Student: What is the target?

Tutor: It is an Rv3235 family protein from an unclassified Rathayibacter, possibly just one domain.

Student: The binder is a 74-residue minibinder. Where does it sit, given these sequences?

Target: MITDEVYHHLQKRVVPAARARSLRKRTAQRVPFTVGRVIVTEPRDGVVEGVVLVHHRARSRAVAIRLEGTDARWRATAINVL

Starting binder: MSDAEIRDRLRRLFEENGIDADEYIDRIMASRDPRERLVSVIEGAALLVANTEDLSPEEDAELARRFANIAFSQ

A model of the two together, with the target as the first chain:
């Protein structure tokens, strides 16, 4: 007999992210979205920043990335989804 | 990290999220200028966020962060 505790523990092992990805594959390979103009700035030498608005259904989000470095090596030092 | 490894990791990340994004990966890998590459990368991150709407904002931010770190690894 499986106890209620063991049963609930096994159910908690269902990974929500894996379920969500499985459902997405079944419904659409690419979900329609509208991307605003990507705005890129170079506020100073060795710093590049980019931002874009993403309109998906009735919701808008911003994706922002900041790069720092030189021509040979660039790294993302800030990544925000608002 | 080699271009081939970067491309493979980017594809795996998109596939884990149920997204076929070979076109965006191709644009990222073709971009040698950091500003050009940033445009391609931020567009790819937008694709990820748009297709993971059932994730929390924090989960989306982490996913976008993983993506960008792979794309700029060297």
């Amino acid at each position: 007999m499986i106890t209620d505790e063991v049963y609930h523990h096994l159910q908690k092992r269902v990974v929500p992210a894996a379920r969500a990805r499985s459902l997405r594959k079944r419904t659409a390979q690419r979900v329609p979205f509208t991307v605003g103009r990507v705005i890129v700035t170079e506020p100073r030498d060795g710093v590049v920043e980019g931002v874009v608005l993403v309109h998906h259904r009735a919701r808008s989000r911003a994706v922002a990335i900041r790069l720092e470095g030189t021509d040979a090596r660039w790294r993302a030092t800030a990544i925000n989804v608002l | 990290m080699s271009d081939a490894e970067i491309r493979d990791r980017l594809r795996r990340l998109f596939e884990e999220n149920g997204i076929d994004a070979d076109e965006y990966i191709d644009r990222i890998m073709a971009s040698r200028d950091p500003r050009e590459r940033l445009v391609s990368v931020i567009e790819g991150a937008a694709l990820l966020v748009a297709n993971t709407e059932d994730l929390s904002p924090e989960e989306d931010a982490e996913l976008a962060r993983r993506f960008a770190n792979i794309a700029f690894s060297q």

Tutor: Its third and fourth helices lie against the target's strands, on a largely nonpolar surface that includes Val38, Val52, Val63, Ile65, Leu67 and Ile79. Every structure and outcome here is predicted, and none comes from a binding measurement.

Student: Does I42L reduce the binder's affinity for the target?

Tutor: No, it raises the predicted affinity greatly and becomes the running best. In the third helix, both isoleucine and leucine touch the target's Val38, Gly50, Val51, Val52, Val63 and Ile65, so contacts alone don't explain the gain. Leucine branches farther from the backbone and may fit the patch or the helix better.

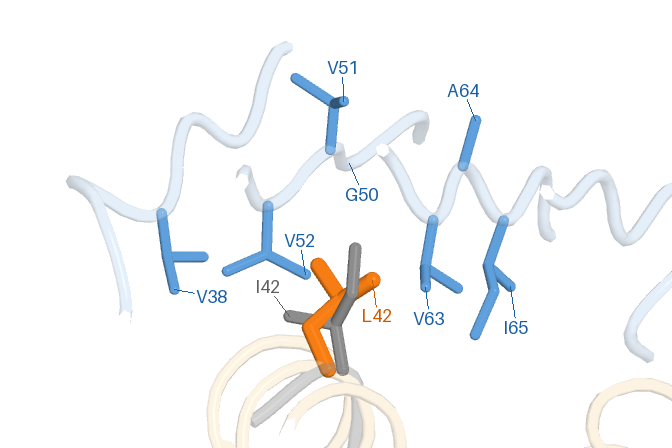
I42L near the target's Val38, Gly50, Val52, Val63 and Ile65, with the old side chain gray, the new one orange and target residues blue. Here and below, any dashes link polar atoms that lie close in one sampled model; some don't hold up in repeat predictions, and the text doesn't count them.

Student: I'm deciding whether to order F72L. Does it bind better or worse than the running best?

Tutor: Much worse, by prediction. Leucine keeps this fourth-helix position's contact with the target's Leu67, but binder Leu42 loses target Val38. The larger ring probably fills the space more fully, so Phe72 stays.

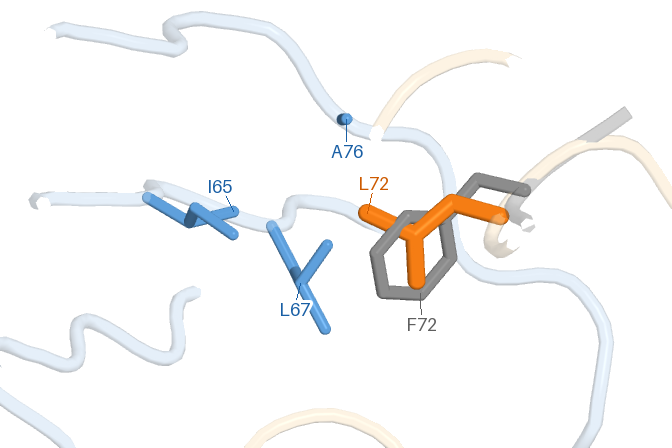
F72L near the target's Ile65, Leu67 and Ala76, with the old binder laid onto the new pose.

Student: Estimate whether P57L improves, impairs or maintains predicted binding.

Tutor: It is predicted to improve binding, and joins I42L in the running best. Proline, early in the fourth helix, has no lasting target contact. Leucine reaches the target's Arg61, Val81 and Leu82, plausibly extending the nonpolar interface.

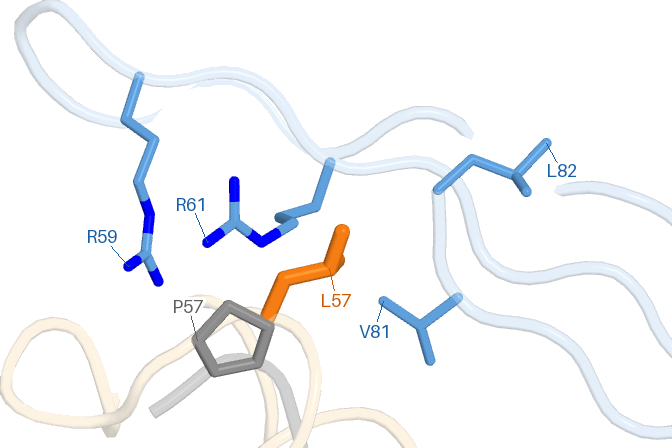
P57L near the target's Arg61, Val81 and Leu82.

Student: Does L42W reduce affinity?

Tutor: Yes, predicted affinity falls sharply, so Leu42 stays. Tryptophan hydrogen-bonds to the backbone of target Gly50 but loses Val38, Val51 and Val63, and the binder shifts. The ring seems too bulky for this spot.

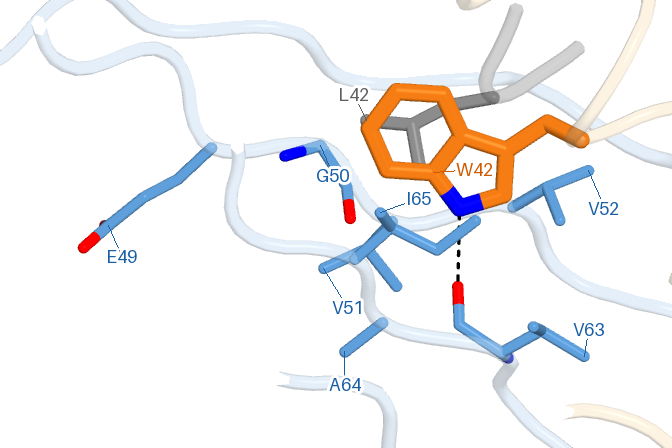
L42W near the target's Gly50, Val52, Val63 and Ile65.

Student: If I order L38R, should it bind better or worse?

Tutor: Far worse in the predictions, so it is dropped. Binder Leu38, in the third helix, rests against the target's Val40, Val48, Glu49, Ile65 and Leu67. Arginine trades these for a salt bridge with target Glu42, and the pose moves. The charge pair apparently cannot replace the nonpolar packing.

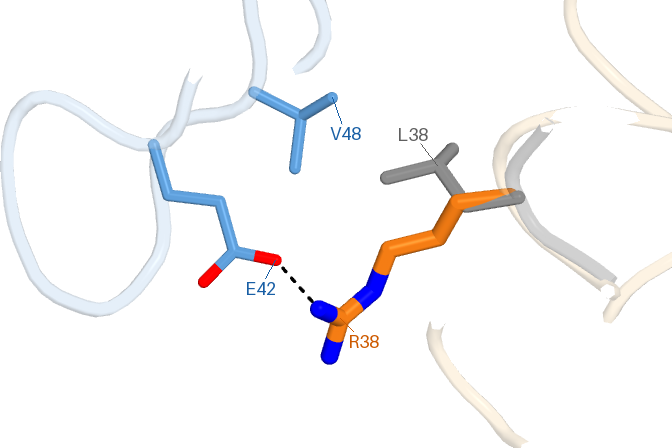
L38R near the target's Glu42 and Val48, with the old binder laid onto the new pose.

Student: What is your estimate for N51M?

Tutor: It is expected to maintain binding, and the running best is unchanged. Asparagine, late in the third helix, touches and hydrogen-bonds to the target's Lys25, whereas methionine only grazes the target's Phe33. That hydrogen bond appears dispensable.

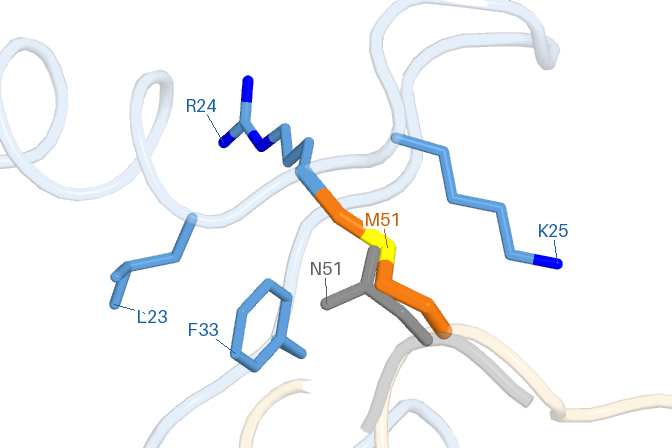
N51M near the target's Lys25 and Phe33.

Student: Does N69M weaken binding?

Tutor: No, predicted affinity stays about level, and Asn69 remains. In the fourth helix, asparagine brushes the target's Ala76 and Ile79, and methionine brushes only Ile79. A greasier side chain probably gains little with so slight a contact.

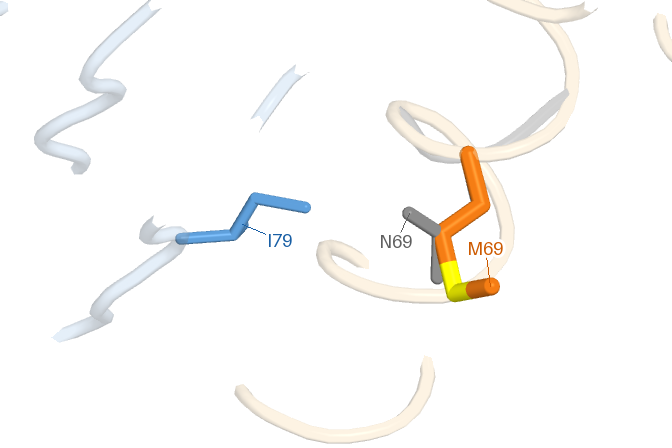
N69M near the target's Ile79, with the old binder laid onto the new pose.

Student: Would a D54Q candidate bind better or worse than the running best?

Tutor: Neither; it is predicted to be about the same and isn't kept. Asp54, in the loop between the two helices, forms a salt bridge with the target's Arg21. Neutral glutamine finds no lasting partner, the pose shifts, and binder Glu53 loses its bridge to target Arg57. These charge pairs seem to contribute little.

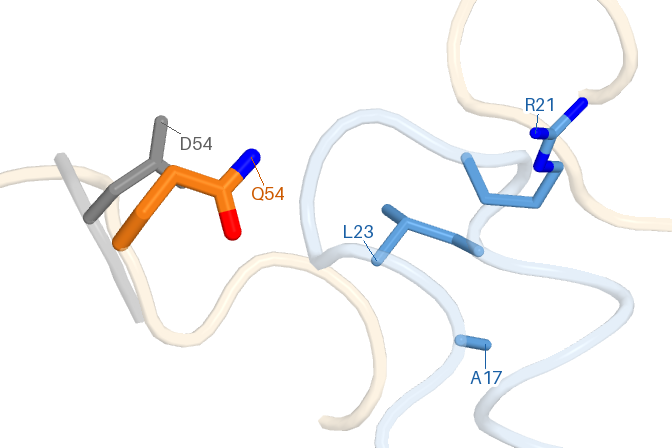
D54Q near the target's Ala17, Arg21 and Leu23.

Student: Estimate the effect of D54E, which keeps the charge.

Tutor: It likely maintains modelled binding, and Asp54 stays. The longer glutamate also loses target Arg21, and binder Glu53 again parts from target Arg57. Keeping the charge does not guarantee keeping the bridge.

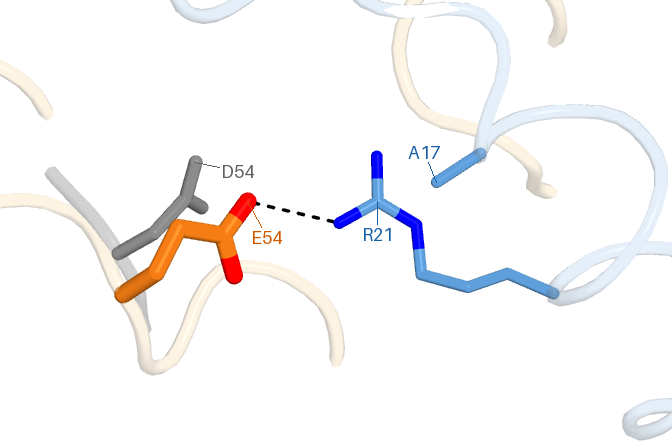
D54E near the target's Ala17 and Arg21.

Student: Does E53I lower affinity?

Tutor: No, predicted affinity is much the same, so the edit isn't adopted. In this loop, glutamate hydrogen-bonds to the target's His56 and pairs with its Arg57. Isoleucine gives up both bonds but lies against the target's His56, Arg57, Arg59 and Arg61 in a shifted pose, keeping a backbone hydrogen bond to Arg59. New packing may offset the lost polar bonds.

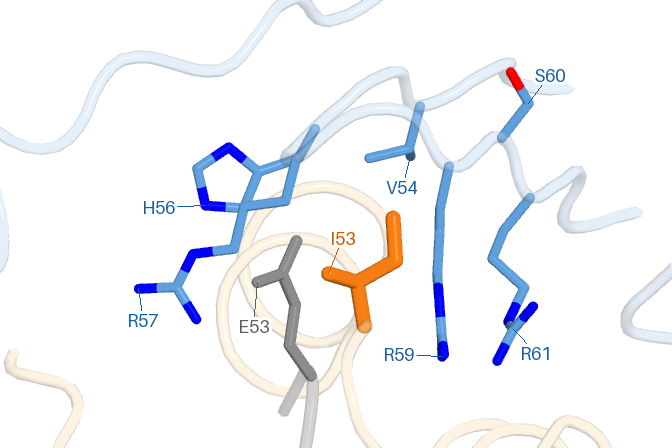
E53I near the target's His56, Arg57, Arg59 and Arg61.

Student: Suppose I order L38Q. Better or worse?

Tutor: Worse; modelled binding drops, and Leu38 stays. Glutamine touches the target's Leu67 and Trp74 but loses Val40, Val48, Glu49 and Ile65 as the binder shifts. Since an uncharged polar residue also suffers, the position probably needs nonpolar character.

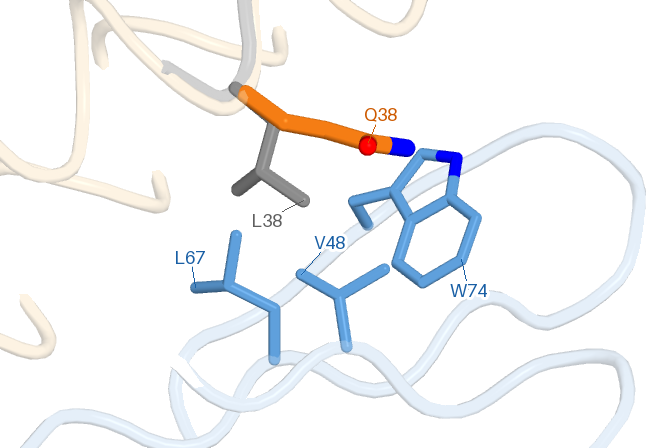
L38Q near the target's Val48, Leu67 and Trp74, with the old binder laid onto the new pose.

Student: Is E53W expected to improve, impair or maintain binding?

Tutor: It is predicted to improve binding, and enters the running best alongside I42L and P57L. Tryptophan gives up glutamate's bridge to target Arg57 but still hydrogen-bonds to His56, and spreads across the target's Phe33, Val54, His56, Arg59, Ser60 and Arg61. The pose adjusts, adding hydrogen bonds from binder Leu55 to target Arg61 and from binder Arg65 to the backbone of target Ile79. The broad ring with its hydrogen-bond donor may supply what isoleucine cannot.

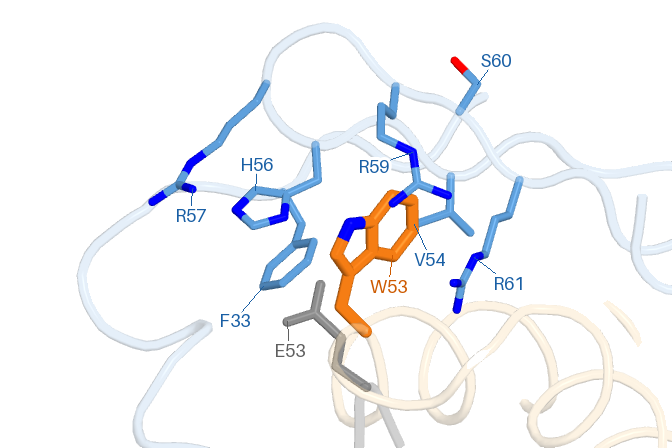
E53W near the target's Phe33, Val54, His56, Arg59 and Arg61.

Student: Does A68V cost any affinity?

Tutor: No, the prediction hardly changes, and Ala68 stays. Alanine in the fourth helix touches the target's Ile79. Valine adds the target's Ile65, but the pose shifts and binder Phe72 loses that same residue, so one contact may simply replace another.

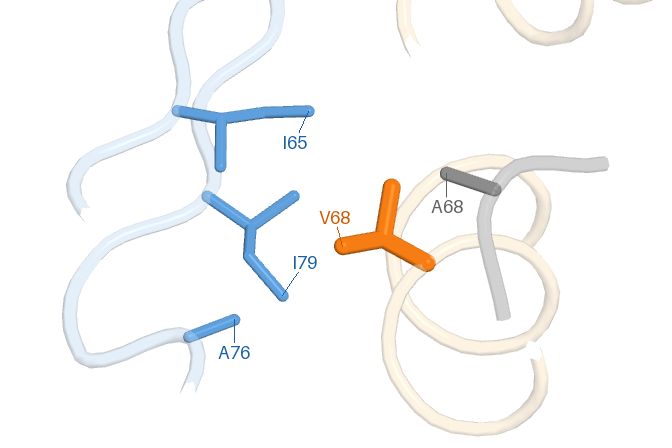
A68V near the target's Ile65, Ala76 and Ile79.

Student: Should I expect better or worse binding if I order V39Y?

Tutor: Neither; predicted binding is similar, and Val39 remains. Tyrosine keeps this third-helix position's contact with the target's Val38 and adds Val40, while binder Phe72 loses target Ile65. There seems to be room for a ring but no net reward.

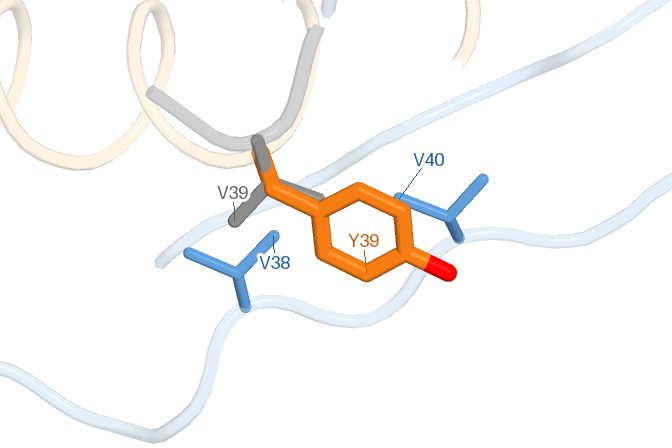
V39Y near the target's Val38 and Val40.

Student: Estimate L38R again, now with Trp53 in the binder.

Tutor: It is predicted to impair binding severely, and is discarded. Arginine exchanges leucine's contacts with the target's Val40, Ile65 and Leu67 for Val48 and a salt bridge to Glu42, and the binder adopts a different pose. Trp53 does not appear to compensate.

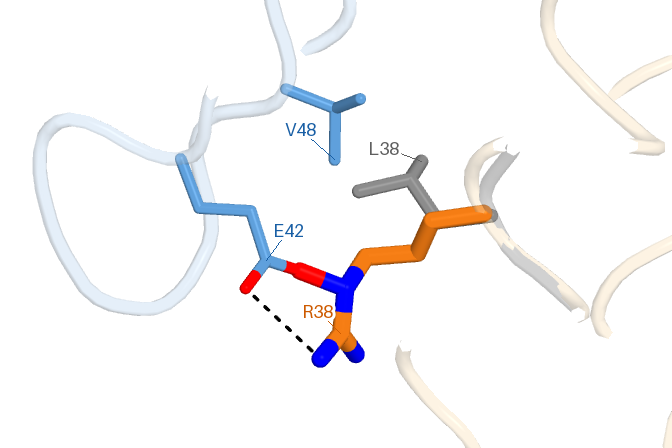
L38R near the target's Glu42 and Val48, with the old binder laid onto the new pose.

Student: Does A46W reduce affinity?

Tutor: No, computed affinity is roughly unchanged, so Ala46 stays. Alanine in the third helix touches the target's Val35 and Val52. Tryptophan keeps Val52 and swaps Val35 for Arg37 and Val54, while binder Ala50 loses target Phe33. The gains and losses may cancel.

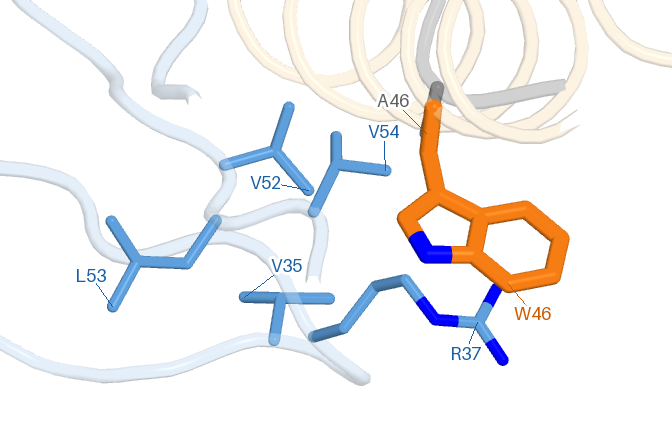
A46W near the target's Val35, Arg37, Val52 and Val54.

Student: And would D54E bind better or worse on this running best?

Tutor: Neither; the prediction is about the same, and the edit isn't kept. With Trp53 next door, neither aspartate nor glutamate holds a target contact, which may be why the exchange matters so little.

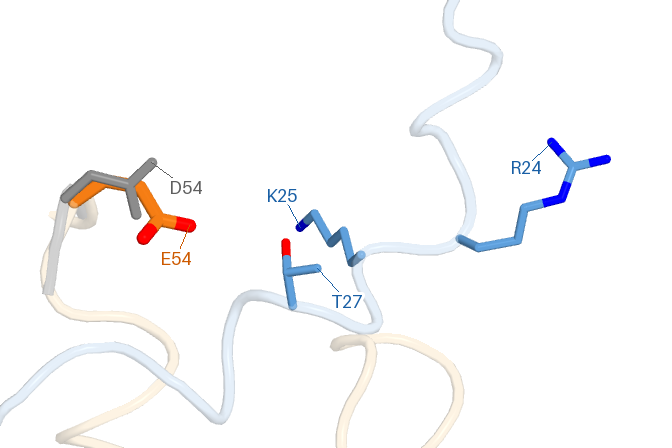
D54E near the target's Arg24, Lys25 and Thr27.

Student: Which candidate is best overall?

Tutor: The one carrying I42L, P57L and E53W. It is predicted to bind far better than the start, with a confidently modelled interface.

Final binder: MSDAEIRDRLRRLFEENGIDADEYIDRIMASRDPRERLVSVLEGAALLVANTWDLSLEEDAELARRFANIAFSQ

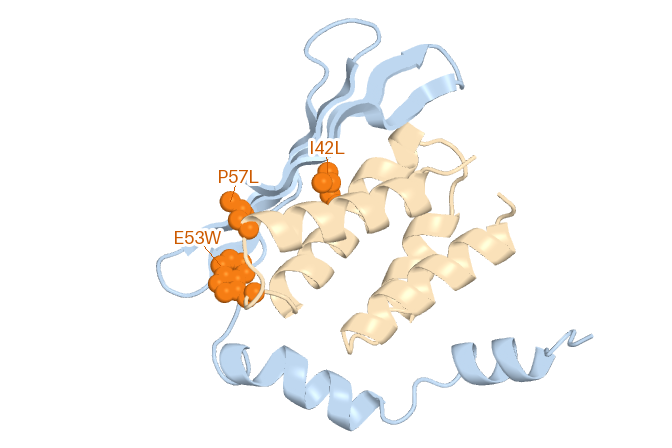
The final complex, with the target pale blue, the binder pale orange and the side chains that differ from the start as orange spheres.

Student: So what does this target want from a binder?

Tutor: The predictions favor well-fitted nonpolar side chains across its strands. Binder position 42 does best with leucine against the target's Val38, Gly50, Val52, Val63 and Ile65. Binder Leu38 and Phe72 cover the target's Ile65 and Leu67. At the other end, the predictions favor leucine at binder position 57, against target Val81 and Leu82, and tryptophan at 53, lying by target Phe33 and hydrogen-bonding to His56.

They argue against arginine or glutamine at binder position 38, tryptophan at 42 and shrinking Phe72 to leucine. The edits tried at binder positions 39, 46, 51, 54, 68 and 69 make little predicted difference, so an added contact is not enough on its own, and a salt bridge looks like a poor trade for snug nonpolar packing.